Our target was uS17, a bacterial protein of the small ribosomal subunit. The site was a face of its β-strands, together with neighboring loops and a stretch near the C-terminus.

The target sequence was: MKKRLEGTVVSDRMDKTRVVLVTRSRIHPMYHKELKKSERYKVDDPRNESRTGDRILIEECRPLSREKHWRLLKVIKSNVDYDGTVEDNLGGGG

We started from this helical, 88-residue minibinder: HQEEEEEEEFELIERQIINTAKRIVNGDDDMEKINRLMKRIIRRLVRLLKKMGLKKFRKQFKKLVKKHKKYRAVILFFYQILKDYANQ

The predicted pose of the binder on its target:
Amino acid sequence: MKKRLEGTVVSDRMDKTRVVLVTRSRIHPMYHKELKKSERYKVDDPRNESRTGDRILIEECRPLSREKHWRLLKVIKSNVDYDGTVEDNLGGGG
Amino acid sequence: HQEEEEEEEFELIERQIINTAKRIVNGDDDMEKINRLMKRIIRRLVRLLKKMGLKKFRKQFKKLVKKHKKYRAVILFFYQILKDYANQ
């Protein structure tokens, strides 16, 4: 089964290719709190459907080039929808 | 004077964020180095958030996002990580 990851587009300057950051949340058995680790991928977007700031779902695929082993499956959340996350959501514990 | 010191500290962190964002986008550095820089930045942001309070911090962070449109996605990526730590 091909691996699927959710990430954020951080660059769309290349035609049909996106630079995507993916954060992994690993919970160590002894430590409930774990620091997140980020990975960077080049993602194939042949229709230029995603833009910088988008939250996207990507899937592992056969190598399309030496560095491009991932393809865009869909845009989960577009850049226009993140306005509210800065204003009031940081205080969610209170 | 304390508010000016907090703003100056935020400006220093801002430089670190933007320099790291450039490295991420340009692909010049390996991700182990990038992750160490990000971890340091997040720790500093958490400390500054606790010092300034949520309202002042959020106001400064919004300015950062608006000021650096080119790197907005990476800046908001930092904010998501920070938000996850603040909710613990």

The structures were all models, so please take every effect on binding as computed, not measured.

At the outset, binder helices 1 and 2 met the target around L21 and the strand from L35 to R40. Helix 3 reached target V86, E87 and L90, and helix 4 ran across V10, L21, T23 and K36. Each variant was built on, and compared with, the best design so far, which I'll call the reference.

We began with R58M, which ranked level with the reference. In helix 3, the arginine had hydrogen-bonded to the backbone of target V86 and rested against V86 and E87. Methionine cannot donate that bond and lay against target L90 instead, while binder K83 lost L90. The exchange apparently evened out.

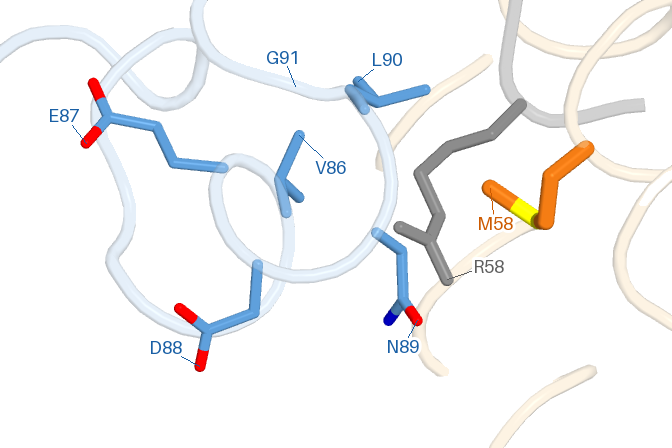
R58M near target V86, E87 and L90, with the old side chain gray, the new one orange and target residues blue. The close-ups each come from a single predicted structure, whose polar contacts are dashed; only those that persist from model to model count as bonds in the text.

I24F, in helix 1, was expected to hurt binding. Isoleucine had nestled against target L21 while its backbone hydrogen-bonded to R40. With phenylalanine, the binder could not be placed reliably. Perhaps the ring was too large for so close an approach.

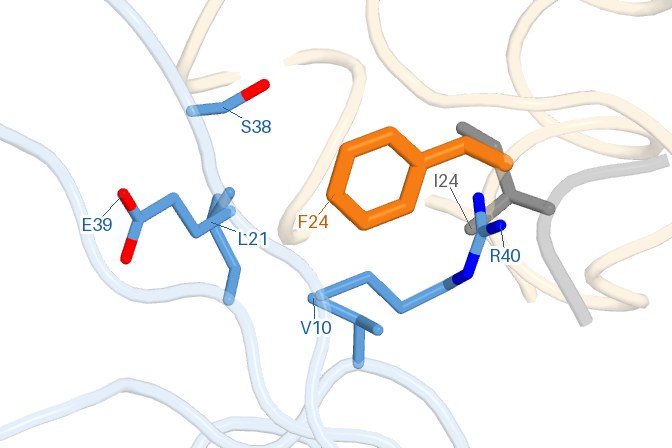
I24F beside target V10, L21 and R40.

With K62I, computed binding held steady. This helix 3 side chain moved from target V86 to L90, a natural partner for isoleucine. Binder F61 also reached L90 and binder R72 formed a salt bridge with target D83, but binder K83 and Q88 lost contacts, which may have offset the gains.

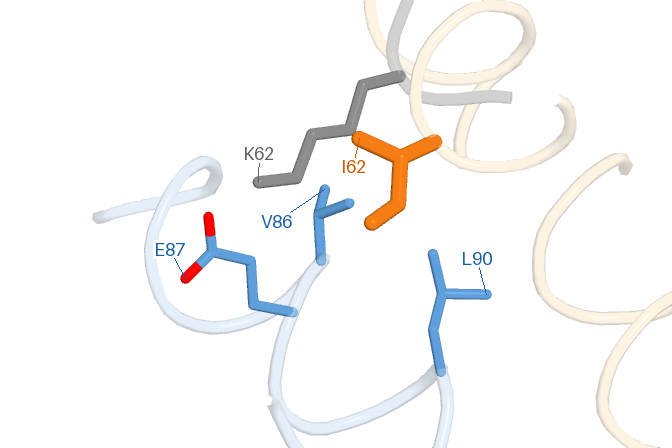
K62I with target V86, E87 and L90.

Y85R, in helix 4, made no real difference to the score. Tyrosine had leaned on target L35, whereas arginine only grazed target K33, and binder K83 and Q88 again lost contacts. The aromatic contact seemed dispensable.

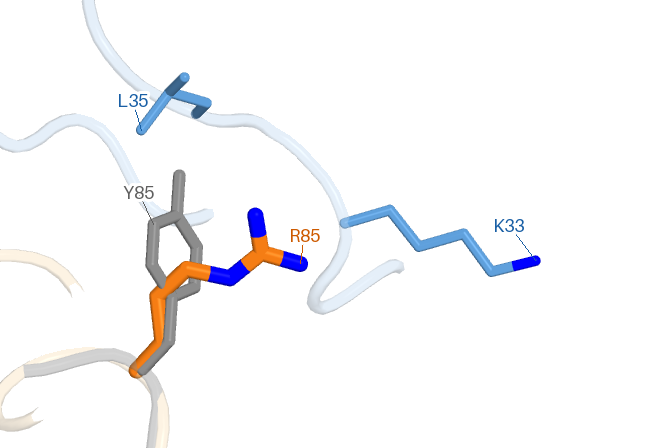
Y85R near target K33 and L35, with the old binder laid onto the new pose.

R72E also ranked about even. The helix 4 arginine had lain against target Y82, and glutamate found no lasting partner. Binder Q88 traded its contact with target K33 for a hydrogen bond to E34. That a charge reversal was tolerated suggested that position 72 contributed little.

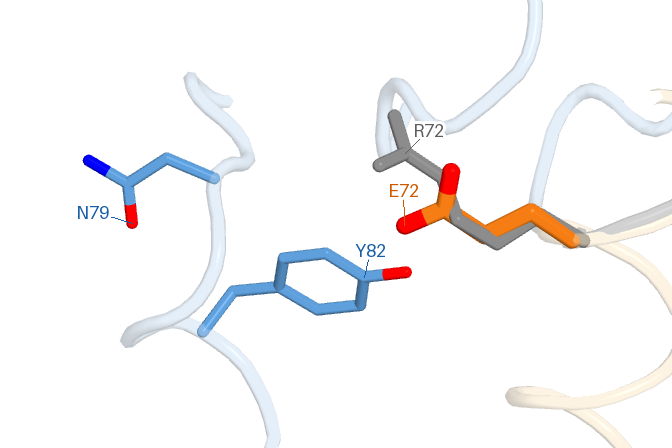
R72E near target N79 and Y82.

R43K left computed binding essentially unchanged. This helix 2 mutation kept the positive charge, and neither residue consistently reached the target. Binder K83 and Q88 once more let go of target L90 and K33, at no evident cost. So far, we still had the starting design as our reference.

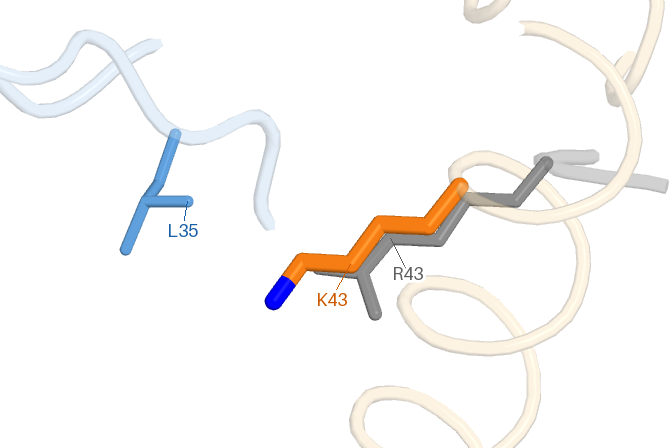
R43K, with target L35 drawn.

V25N, in helix 1, was inferior by the score. Valine had only brushed target V10, S11 and R13. Asparagine brushed V10 and R13, and binder Q88 lost target K33. Such small changes explain little, though a polar amide may have been a poor neighbor for the greasy V10.

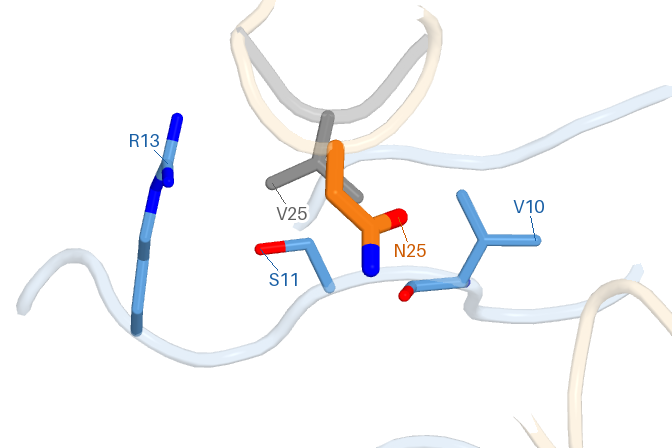
V25N beside target V10, S11 and R13.

Then came R58M/K62R/A73L/F77L, which ranked worse. In the reference, binder R58 and K62 had met target V86, A73 had met V10, and F77 had covered L21, T23 and S38. The variant gave no trustworthy arrangement to compare. R58M had been neutral alone, which cast suspicion on the other mutations or their combination, without singling one out.

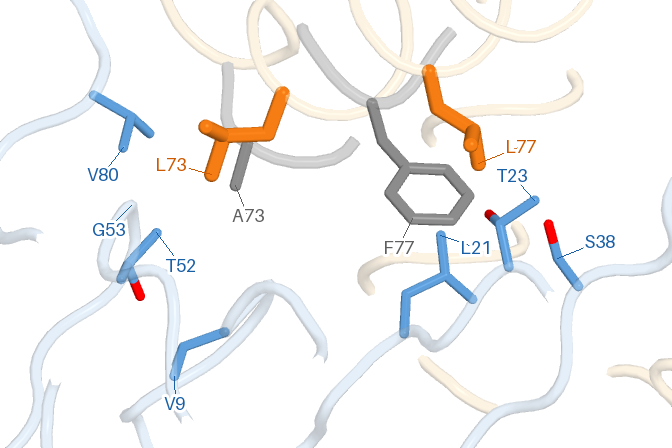
A73L and F77L among target V9, L21, T23, S38 and T52.

With A73R, computed binding went down. Alanine's methyl group in helix 4 had sat against target V10, and with a long, charged arginine the binding mode became uncertain. Limited room would be a plausible reason, and would also fit the combination containing A73L.

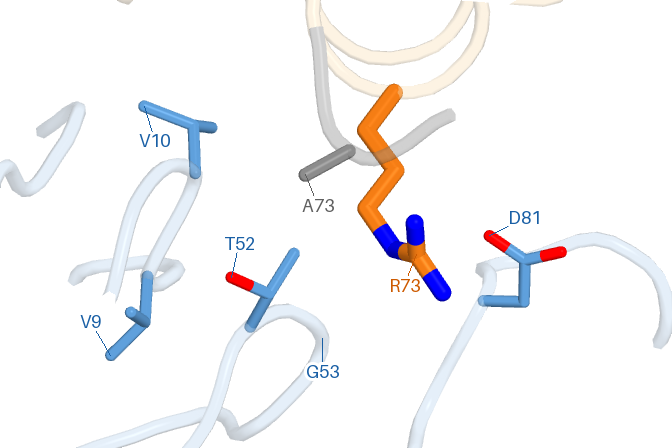
A73R near target V9, V10, T52 and G53.

N35G, in helix 2, was expected neither to help nor to hurt. Asparagine had touched target K37 and S38 and hydrogen-bonded to the S38 backbone, while glycine hardly reached S38. Its neighbors may have compensated: binder I24 gained target R40, M38 gained L21, and M31 moved from R40 to Y41.

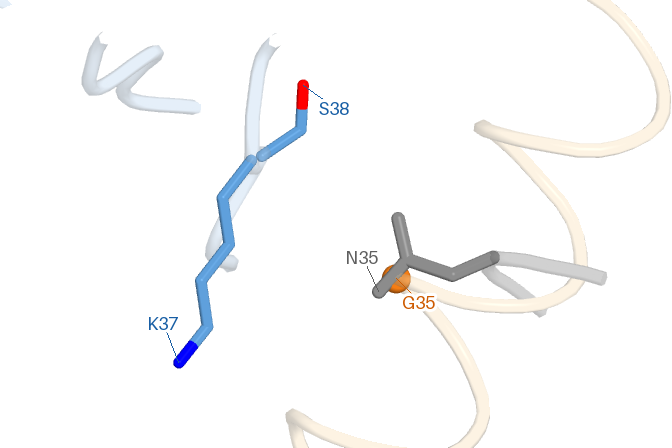
N35G beside target K37 and S38.

V25F ranked far worse. Where valine had lightly touched target V10, S11 and R13, phenylalanine left the complex without a dependable model. Taken with V25N, this suggested that the position needed something both compact and nonpolar. Notice that a residue with only faint contacts could still be hard to replace.

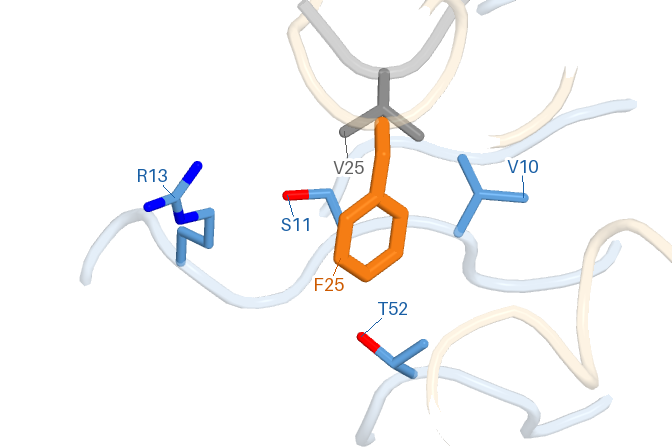
V25F near target V10, S11, R13 and T52.

V46I was superior by the score and became the reference. Neither valine nor isoleucine at this helix 2 position kept in touch with the target, so the contacts did not explain the gain. The extra carbon might have improved the binder's own packing, but that is conjecture.

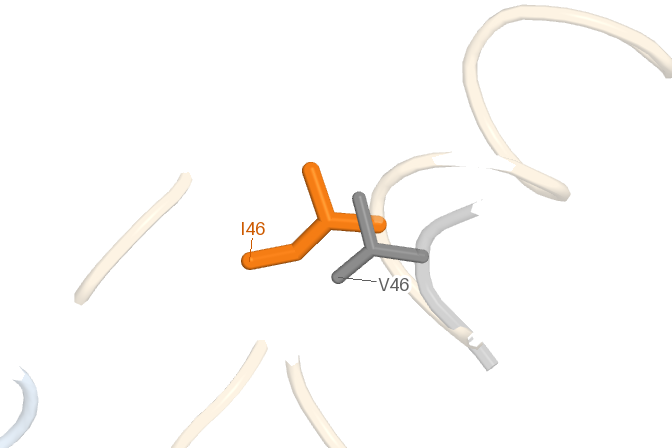
V46I, with no target residue close enough to be drawn.

On that background, F77H raised computed binding. Phenylalanine in helix 4 had covered target L21, T23 and S38. Histidine kept the L21 contact and hydrogen-bonded to S38, while binder D84 picked up contact with target K36, as in the starting design. A flat ring with polar nitrogens probably suited a patch that mixed leucine with hydroxyl groups. We carried F77H forward with V46I.

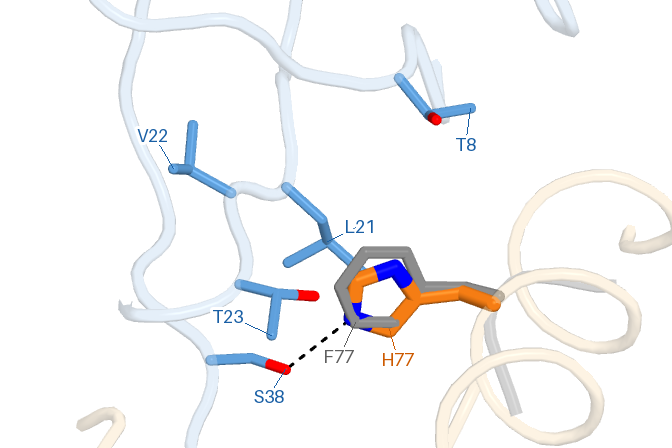
F77H among target L21, T23 and S38.

I24V tied with this new reference and was not kept. Valine preserved both the contact with target L21 and the backbone hydrogen bond to R40, and binder H77 added a hydrogen bond to target T23. Position 24 thus tolerated a smaller branched side chain, consistent with phenylalanine having been too bulky.

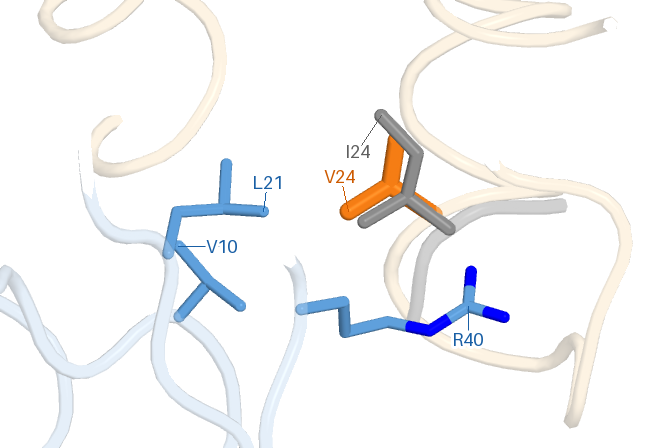
I24V beside target V10, L21 and R40.

M38L/K39Q/K66R/K83R was expected to hurt binding. In helix 2, leucine weakened methionine's contact with target S38, and Q39 exchanged a faint touch on L35 for a hydrogen bond to the K36 backbone. Binder R66 lost a marginal contact with target D83, while R83 added hydrogen bonds to N89 and reached L90. Elsewhere, binder I42 left target L35, and Y85 moved from K33 and E34 to K36. The added hydrogen bonds were evidently not enough, though no single mutation could be blamed.

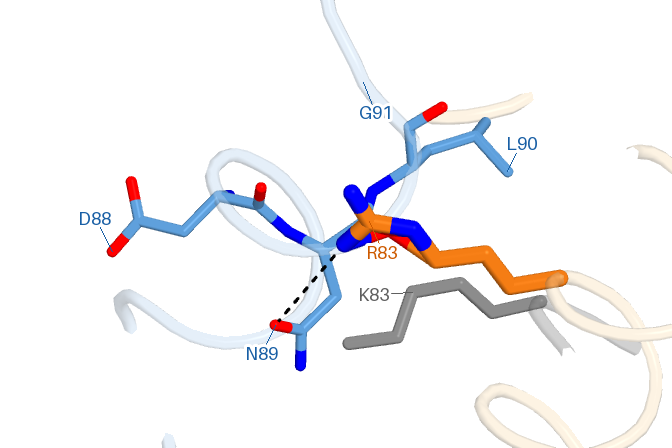
K83R near target D88, N89 and L90.

For I24L/R58Q/K62Q/L76E, computed binding fell sharply, and the binder shifted. Leucine 24 retained target L21 and R40. But binder R58 had been hydrogen-bonding to the backbone of target V86 and E87, and K62 had formed a salt bridge with E87, and both glutamines disengaged. Position 76 moved from target Y82 to L90, putting a carboxylate against a hydrophobic side chain. Binder L54 and F57 lost L90, although F61 gained it, and Y79 lost V86. Since positions 58 and 62 had each tolerated a mutation earlier, the cause may have been a cumulative loosening around the target's C-terminal stretch.

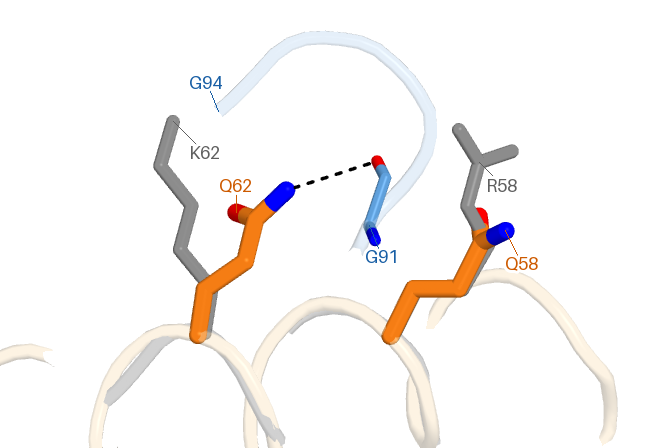
R58Q and K62Q with target G91 and G94, the old binder laid onto the new pose.

L12K/M31D/I34V/K39Q ranked better and became the reference, with the binder settling in a shifted position. Position 12 stayed clear of the target. Binder M31 had rested on target S38 and R40, whereas aspartate formed a salt bridge with R40, and V34 lay against that arginine more fully than isoleucine had. Binder Q39 left its faint contact with target L35 to touch K37 and hydrogen-bond to the S38 backbone. Binder N35 gave up that same bond and its K37 contact, and I42 left target L35. New backbone hydrogen bonds joined binder R23, V25 and G27 to target R40, S11 and K42, respectively.

Matching R40 with an acid is an attractive explanation, but none of these mutations was tried alone, and K39Q had also appeared in a losing variant. The credit belonged to the set.

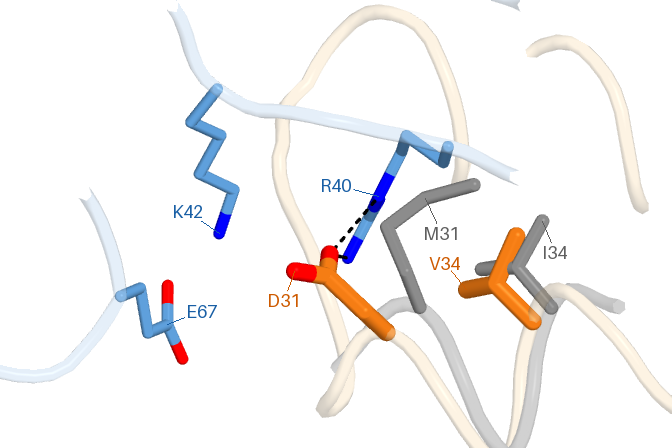
M31D and I34V near target R40 and K42, with the old binder laid onto the new pose.

That gave us the best design overall, L12K/M31D/I34V/K39Q/V46I/F77H. It ranked far better than the starting design, and its interface was predicted with confidence.

Its sequence was: HQEEEEEEEFEKIERQIINTAKRIVNGDDDDEKVNRLMQRIIRRLIRLLKKMGLKKFRKQFKKLVKKHKKYRAVILHFYQILKDYANQ

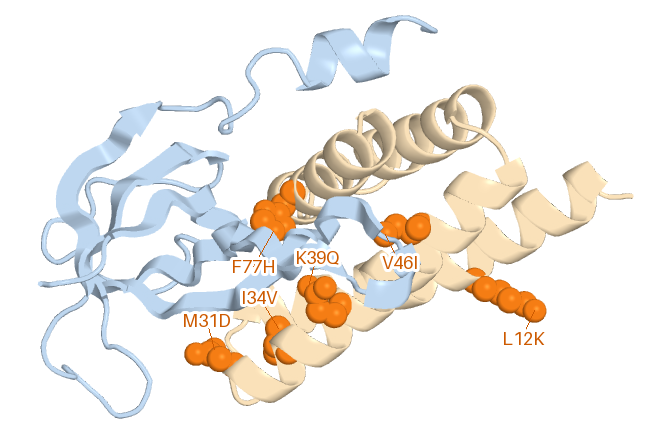
The final complex, with the target pale blue, the binder pale orange and side chains that differ from the start as orange spheres.

So what did this target want from a binder? The predictions favored surrounding target R40 with backbone hydrogen bonds from the end of helix 1 and the following loop. In the best design, these came with an acid at binder position 31, a small hydrophobic residue at 34 and an amide at 39 reaching the target's S38 backbone.

Around target V10, S11 and L21, the predictions favored compact, nonpolar binder residues: isoleucine or valine at 24, valine at 25 and alanine at 73. At 77, they preferred histidine, which could both lie against target L21 and hydrogen-bond to S38. Binder M38 and V74 also met L21, and D84 paired with target K36, though none was tested alone. Away from the interface, isoleucine was preferred to valine at 46.

Binder positions 35, 43, 58, 62, 72 and 85 each accepted a single mutation with little predicted effect. What the models advised against was bulk at 24, 25 or 73, a polar side chain at 25, and, more tentatively, giving up several contacts with the target's C-terminal stretch at once.